# Reshaping a nanobody interface against an Hpt domain

The target is an Hpt (histidine phosphotransfer) domain-containing protein from an unclassified Asticcacaulis bacterium, and the sequence shown may be only one domain of it. The binding site lies across its helices and mixes hydrophobic, polar and charged side chains. The binder is a nanobody (VHH), numbered sequentially along its chain rather than by an antibody scheme.

Target sequence: MEAQLLDPHAVDEARALFKHKFPTMAGYYFEDSEGYIANIRDAVAARDVSQIVTPAHTLKSSSRQMGAALVSGLAKDIEATARAQVEAGTADMNDFTTMLSRLEQAFSDTRNAYPDA

Starting nanobody: QVQLQESGGGLVQAGGSLRLSCAASGSTRYINAMGWYRQAPGKEREFVAGINRYGFTIYADSVKGRFTISRDNDTVYLQMNSLKPEDTAVYYCAASSAYKVKNPGTVDYWGQGTQVTVSS

Predicted starting complex, target first:
Amino acid sequence: MEAQLLDPHAVDEARALFKHKFPTMAGYYFEDSEGYIANIRDAVAARDVSQIVTPAHTLKSSSRQMGAALVSGLAKDIEATARAQVEAGTADMNDFTTMLSRLEQAFSDTRNAYPDA
Amino acid sequence: QVQLQESGGGLVQAGGSLRLSCAASGSTRYINAMGWYRQAPGKEREFVAGINRYGFTIYADSVKGRFTISRDNDTVYLQMNSLKPEDTAVYYCAASSAYKVKNPGTVDYWGQGTQVTVSS
């Protein structure tokens, strides 16, 4: 069973919250998220696990509120993995390769499926 | 890594006004929403007002029409008009990586609080 791409209750809540501004806020969400994903990608490339934590956390939180459930869950996994490596004093980028690939695919899928206002 | 500094609290008579300020400093790049909570003695901390970095605002029903939240860069303001004794509380600045701060579980950073006392 494929994990849920969108949380329709969260999407409905965001739509009710932002009303006529919902399409604009969705656009900002996708623009911001591209930046967060780029930050994660750059941190992995630099082998700097501590720099993964904050953009992953941010992506998790904003995605959850906008109903991008799969993106949020993958960001949560990346955040948790990065925090564990920071605590252990390790930097094994192999732990991130598959998760980052899945995150980028999920983000593309979410952009294509996300409802207009 | 983010510090929130409140100011503007104090003692005011019922019907009066106060303006609270909260300046965020440090790693503010990932803050997407800021706002205010309050906690009266013996009560739970409750949401008052929030604003996200794109200007969207939310108010608790108890303050709608009397309080106005606004933002200038990394500083948020709460204009409190027509104050009532039941507005007496410690007011806490809140910041979040989410687009709203209405759920306290999403708050990433809290200020230390500023006392607002409204006398009858």

All structures and outcomes here are computed predictions, not measurements. Each variant is built on the running best and compared with it, beginning with the starting nanobody.

## Variant 1: F56G/Y99F

With F56G/Y99F, predicted affinity is much lower. In the starting nanobody, Phe56 of CDR2 rests against target Leu17 and Phe18. Tyr99 of CDR3 sits among target Met25, Tyr29, Ser62 and Met66, hydrogen bonding to Asp32 and, through the backbone, to Gln65.

Glycine removes an entire hydrophobic side chain, while phenylalanine removes a hydroxyl. Either loss could matter, and the model finds no reliable placement for the variant.

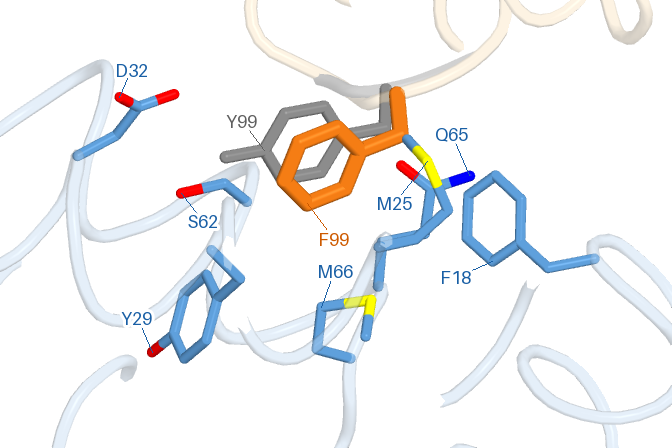
Y99F beside target Phe18, Met25, Tyr29, Asp32, Ser62, Gln65 and Met66, with the old side chain gray, the new one orange and target residues blue. Throughout, dashed lines are the polar contacts of just the one model drawn; the discussion ignores those that don't recur across predictions.

## Variant 2: D108L

D108L makes the modelled interaction far weaker. Asp108, in CDR3, lies against target His57 and hydrogen bonds to it. Leucine is similar in size but has no side-chain oxygen to accept that bond. The binding mode becomes uncertain, suggesting that the histidine needs a polar partner.

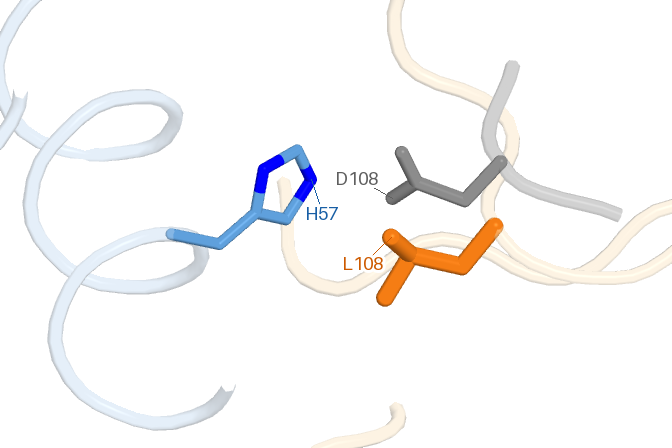
D108L next to target His57.

## Variant 3: N32D

The N32D variant ranks worse. The binder's Asn32, in CDR1, hydrogen bonds to target Tyr36. Aspartate keeps the shape but trades an amide, which can both donate and accept hydrogen bonds, for a negative charge. That charge may sit poorly near an already acidic part of the target, though the variant's pose is too uncertain to confirm this.

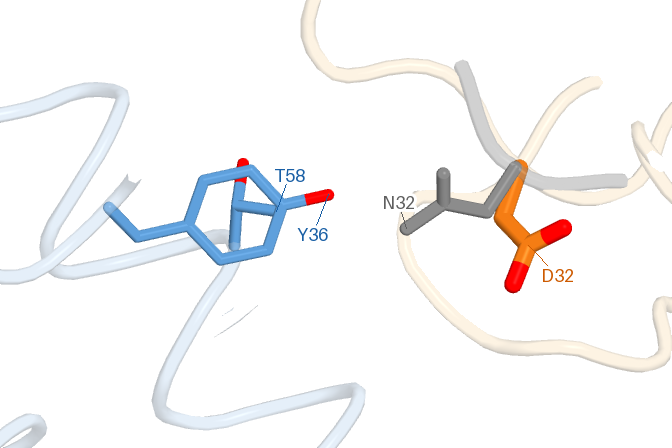
N32D with target Tyr36 and Thr58.

## Variant 4: Y54R/Y99R

Computed binding drops sharply with Y54R/Y99R. Tyr54 of CDR2 leans on target Met25 and Tyr28 and, like Tyr99, hydrogen bonds to target Asp32.

Arginine could in principle pair with that aspartate, but a flexible, charged chain is a poor substitute for a ring among methionines and aromatics. No convincing complex emerges, and the loss cannot be divided between the swaps.

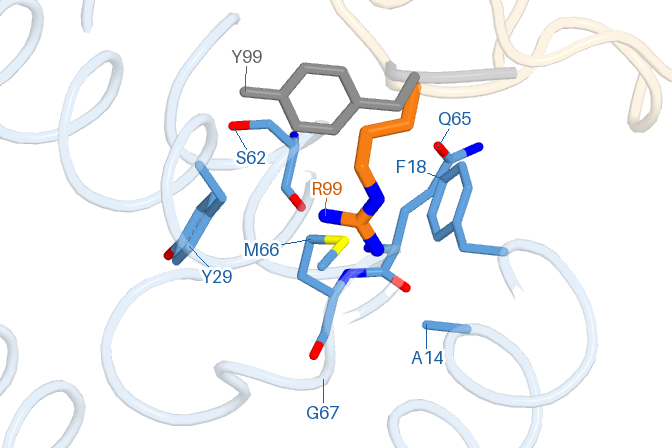
Y99R, with the variant laid onto the earlier design's pose, among target Ala14, Phe18, Tyr29, Ser62, Gln65 and Met66.

## Variant 5: Y30L/T106N

Y30L/T106N is predicted to be very damaging. Tyr30 of CDR1 spreads over target Tyr36, Thr54, Pro55 and Thr58 and hydrogen bonds to Asn39, whereas Thr106 of CDR3 has no persistent contact with the target.

Leucine lacks tyrosine's reach and hydroxyl, and asparagine might alter the shape of CDR3. With both changed and the docking unresolved, neither can be singled out.

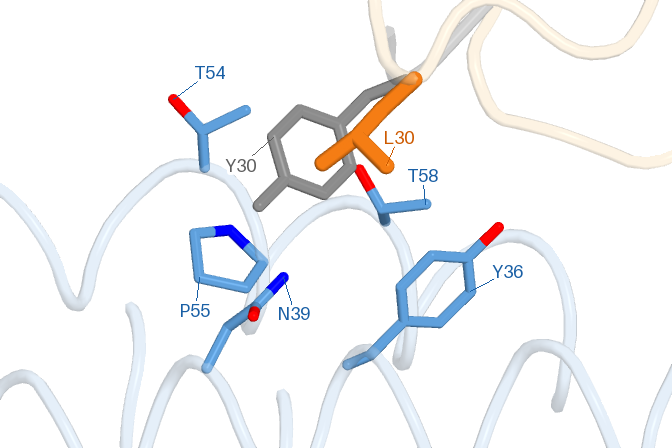
Y30L, with the variant superimposed on the earlier design's pose, near target Tyr36, Asn39, Thr54, Pro55 and Thr58.

## Variant 6: T106F

T106F raises predicted affinity. Where the binder's threonine makes no lasting contact, phenylalanine reaches target Arg64 and Gln65. Both have polar tips on hydrocarbon stems, which offer a surface for an aromatic ring. The gain probably comes from covering this previously unused area, and the variant becomes the running best.

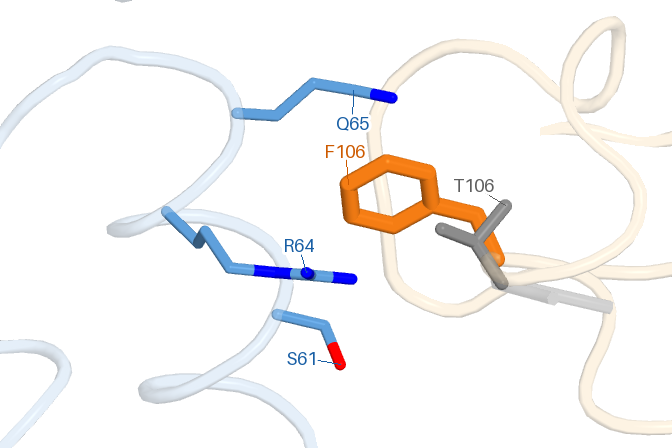
T106F beside target Ser61, Arg64 and Gln65.

## Variant 7: Y54L

Y54L ranks far worse than the running best, which now carries Phe106. Leucine is hydrophobic enough to suit target Met25, but it cannot reproduce the flat face that the binder's Tyr54 presents to target Tyr28, or its hydrogen bond to target Asp32. The model no longer settles on a pose, so hydrophobicity alone appears insufficient.

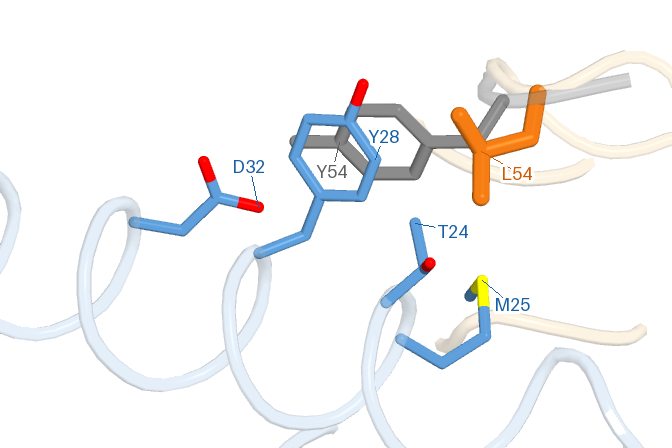
Y54L with target Thr24, Met25, Tyr28 and Asp32.

## Variant 8: Y54D

Under Y54D the modelled interaction gets much weaker. Aspartate is polar but short, giving up the ring that meets target Met25 and Tyr28. It would also put a negative charge near target Asp32, formerly a hydrogen-bond partner. Lost packing and repulsion are both plausible causes, although no dependable structure is available to show them.

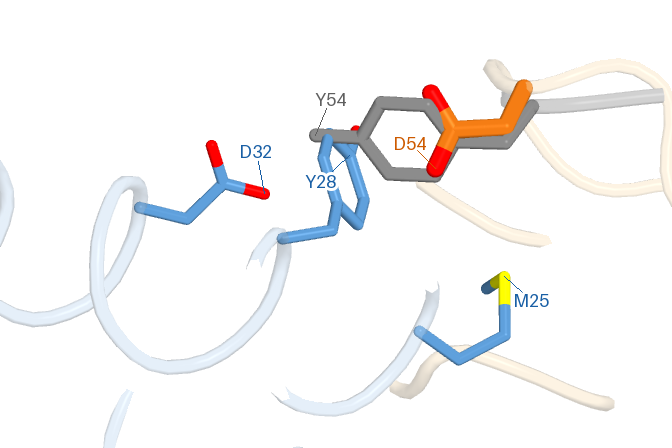
Y54D near target Met25, Tyr28 and Asp32.

## Variant 9: R53N

Computed binding goes down steeply with R53N. In the running best, Arg53 of CDR2 forms a salt bridge with target Asp32. The shorter, neutral asparagine makes no consistent contact with the target. Because this is the only swap, it points to the salt bridge as an important partner to the tyrosine hydrogen bonds around the same aspartate.

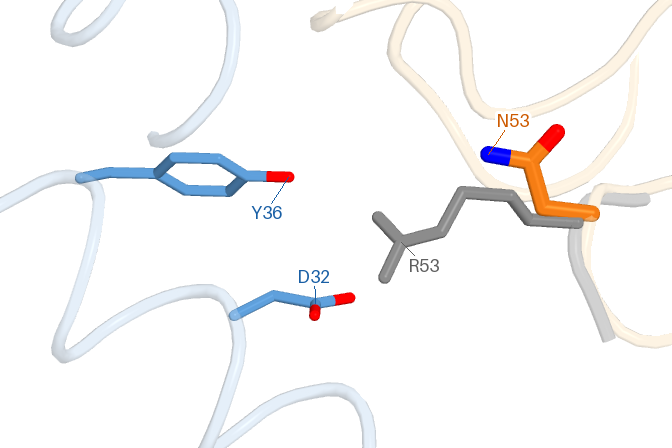
R53N with target Asp32 and Tyr36.

## Variant 10: F106L/D108T

For F106L/D108T, predicted affinity is far lower, and the binder's position is poorly defined. Leucine offers target Arg64 and Gln65 less surface than the Phe106 ring does. Threonine can hydrogen bond, but it is uncharged and reaches less far toward target His57 than Asp108. Both CDR3 contacts may suffer, in unknown proportions.

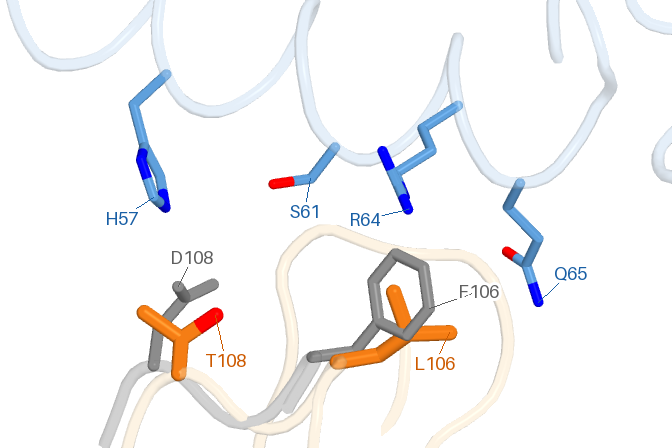
F106L/D108T alongside target His57, Ser61, Arg64 and Gln65.

## Variant 11: Y99F

Y99F on its own ranks worse. The ring stays against target Tyr29 and Ser62, and the backbone hydrogen bond to Gln65 survives. However, the bond to target Asp32 disappears, and the ring exchanges Met25 and Met66 for Phe18. Elsewhere, the binder's Asn32 loses its bond to target Tyr36.

The tyrosine hydroxyl therefore seems to position the ring as well as supply a polar contact. The penalty is smaller than in variant 1, but that variant also carries F56G and lacks Phe106, so the comparison is imperfect.

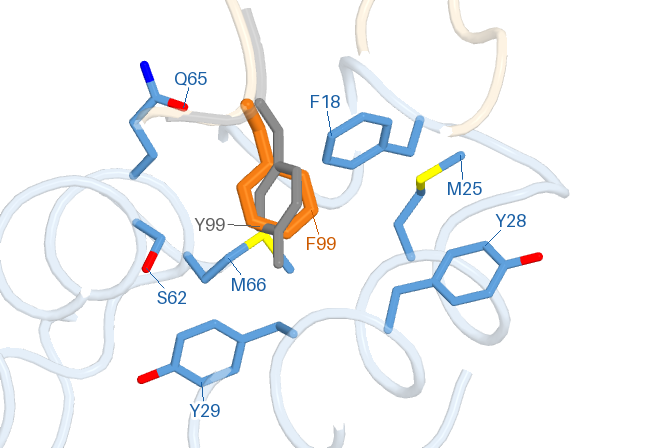
Y99F among target Phe18, Met25, Tyr28, Tyr29, Ser62, Gln65 and Met66.

## Variant 12: Y54I

Y54I is predicted to be highly damaging. Like leucine, isoleucine has neither a ring for target Met25 and Tyr28 nor a hydroxyl for target Asp32, and again the complex cannot be modelled with confidence. Aliphatic and acidic replacements all fall well short, suggesting that binder position 54 benefits from tyrosine's combination of shape and polarity.

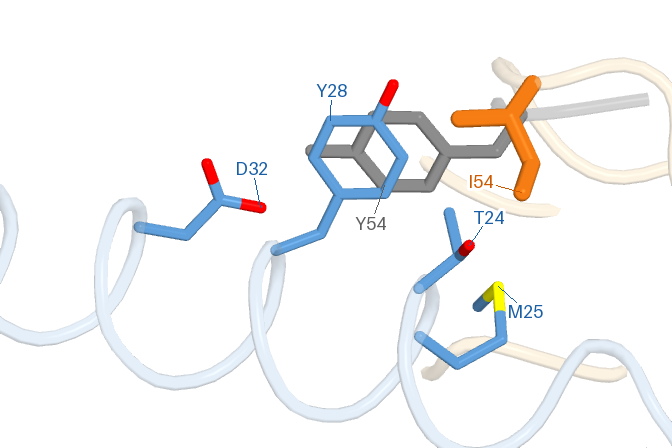
Y54I beside target Thr24, Met25, Tyr28 and Asp32.

## Variant 13: N32R

With N32R, computed binding falls a long way. A long, positive side chain replaces the compact binder amide that bonds to target Tyr36, and no clear binding mode remains. Arginine may crowd the interface or clash electrostatically with the binder's own Arg53. Together with N32D, this suggests a preference for a small, neutral residue.

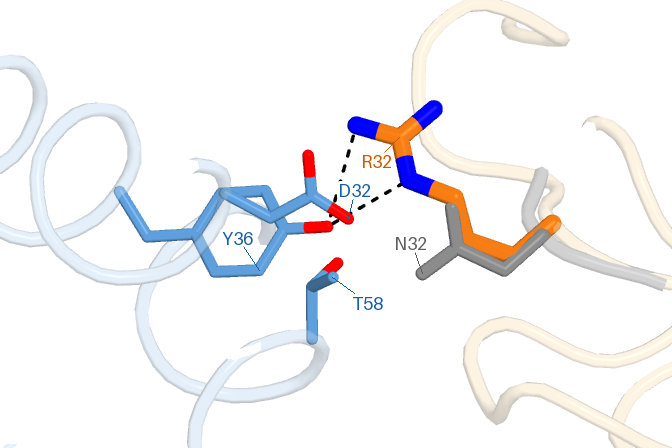
N32R with target Asp32, Tyr36 and Thr58.

## Variant 14: I58L/N103S

The modelled interaction gets stronger with I58L/N103S. Ile58 of CDR2 touches target Leu17, but leucine does not hold that contact steadily. Position 103 in CDR3 has no regular target contact as either asparagine or serine. Elsewhere, the binder's Tyr54 gains packing against target Asp32.

These contacts do not readily explain the improvement, and neither swap can be credited alone. Both are carried into the new running best.

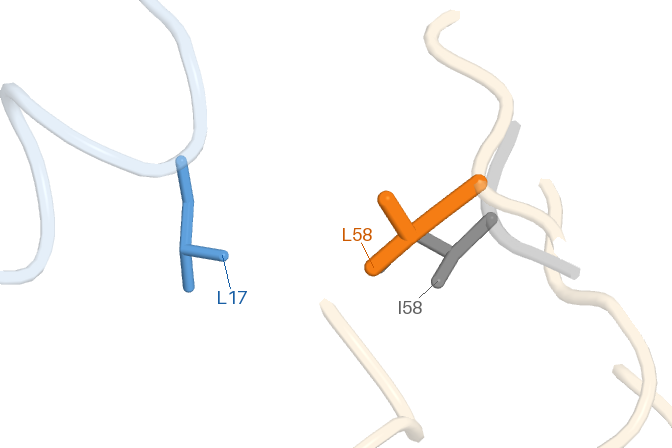
I58L next to target Leu17.

## Variant 15: K100W

K100W gives a much higher predicted affinity. Lys100 of CDR3 lies along target Leu17 and Gln65, with a backbone hydrogen bond to the latter. Tryptophan preserves these contacts and extends to target Ala14 and Phe18.

Its broad indole ring probably fills this hydrophobic patch better than a slender chain with a charged tip. The binder's Asn32 loses its bond to target Tyr36, so that particular bond appears dispensable here. Trp100 joins the running best.

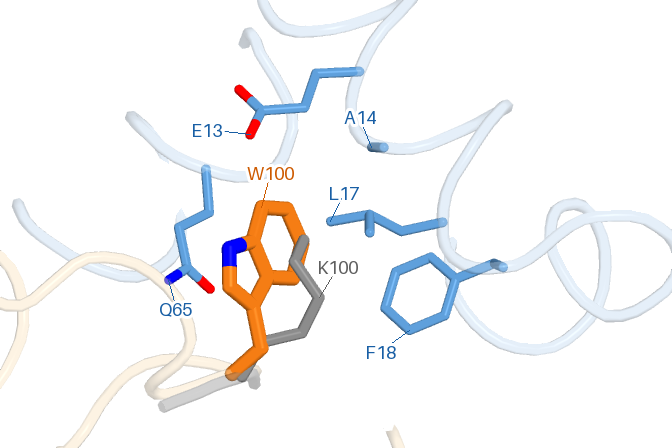
K100W among target Glu13, Ala14, Leu17, Phe18 and Gln65.

## Variant 16: R53N/F56R

R53N/F56R ranks much worse. Binder position 53 again loses its salt bridge to target Asp32. Arg56 abandons the phenylalanine's contacts with target Leu17 and Phe18, instead lying against Tyr28 and forming salt bridges with Glu31 and Asp32.

The pose shifts as well. The binder's Tyr30 leaves target Tyr36, Asn39 and Pro55, picking up Val53, His57 and a hydrogen bond to Arg83. The new contacts evidently do not compensate for the old ones. Since R53N alone is already very costly, the separate effect of F56R remains unclear.

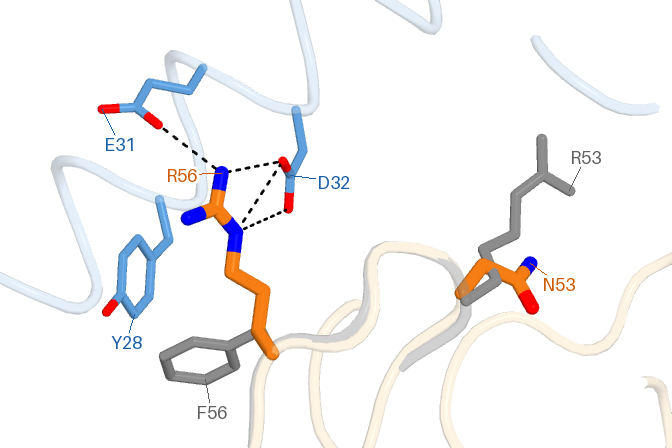
F56R and R53N, with the old binder laid onto the new pose, near target Tyr28, Glu31 and Asp32.

## Variant 17: Y30L

Y30L is predicted to be tolerated, ranking about level with the running best. The binder's leucine retains target Thr54 but gives up Tyr36, Pro55, Thr58 and the hydrogen bond to Asn39. The contacts do not explain why this costs so little.

The steep loss in variant 5 may reflect T106N, or a greater reliance on Tyr30 before the other improvements. With no gain here, the running best keeps its tyrosine.

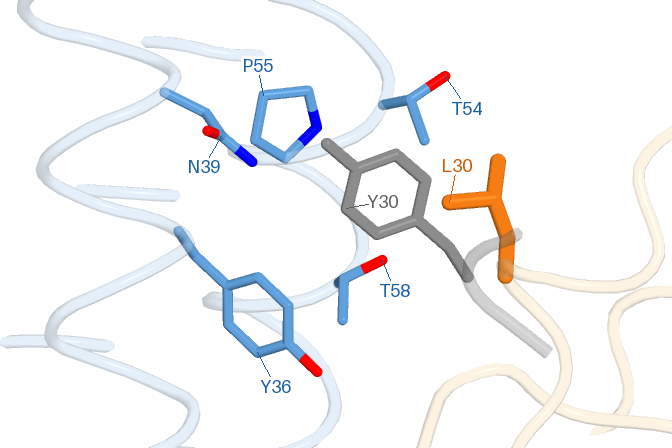
Y30L with target Tyr36, Asn39, Thr54, Pro55 and Thr58.

## The final design

The best design overall is variant 15, carrying I58L/K100W/N103S/T106F. It ranks far better than the starting nanobody, and its interface is predicted with confidence. In this model, binder Leu58 does touch target Leu17, Phe106 also meets target Ser61, and Ser97 and Ala98 rest against target Thr58, Ser61 and Gln65.

Final nanobody: QVQLQESGGGLVQAGGSLRLSCAASGSTRYINAMGWYRQAPGKEREFVAGINRYGFTLYADSVKGRFTISRDNDTVYLQMNSLKPEDTAVYYCAASSAYWVKSPGFVDYWGQGTQVTVSS

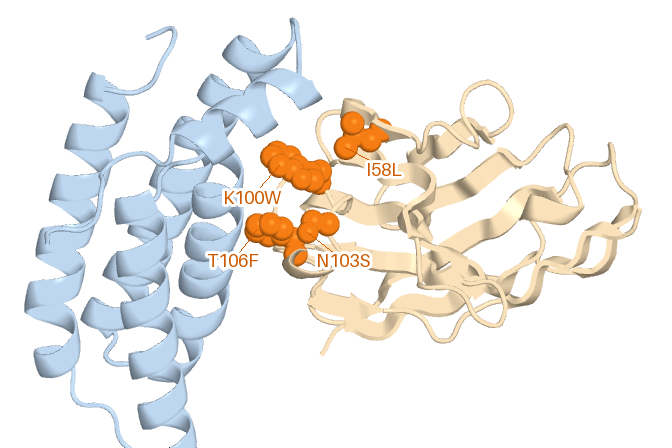
The whole final complex, with the target pale blue, the binder pale orange and side chains that differ from the start as orange spheres.

## What this target wants from a binder

The predictions favor surrounding target Asp32 with a positive charge from binder Arg53 and hydroxyls from Tyr54 and Tyr99, whose rings also cover the neighboring methionines and tyrosines. Target His57 is best served, among the residues tried, by aspartate at binder position 108.

They also favor large aromatics on the adjoining surfaces: Trp100 against target Ala14, Leu17 and Phe18, and Phe106 along target Arg64 and Gln65. Binder Phe56 shares the Leu17 and Phe18 patch, though its contribution is never isolated. Leu58 and Ser103 are supported only as a pair, and position 30 accepts tyrosine or leucine in the final background.

The changes to avoid, according to the predictions, are aliphatic or acidic residues at binder position 54, removal of the charge at 53 or the hydroxyl at 99, a hydrophobic residue in place of Asp108, and a charge of either sign at binder position 32.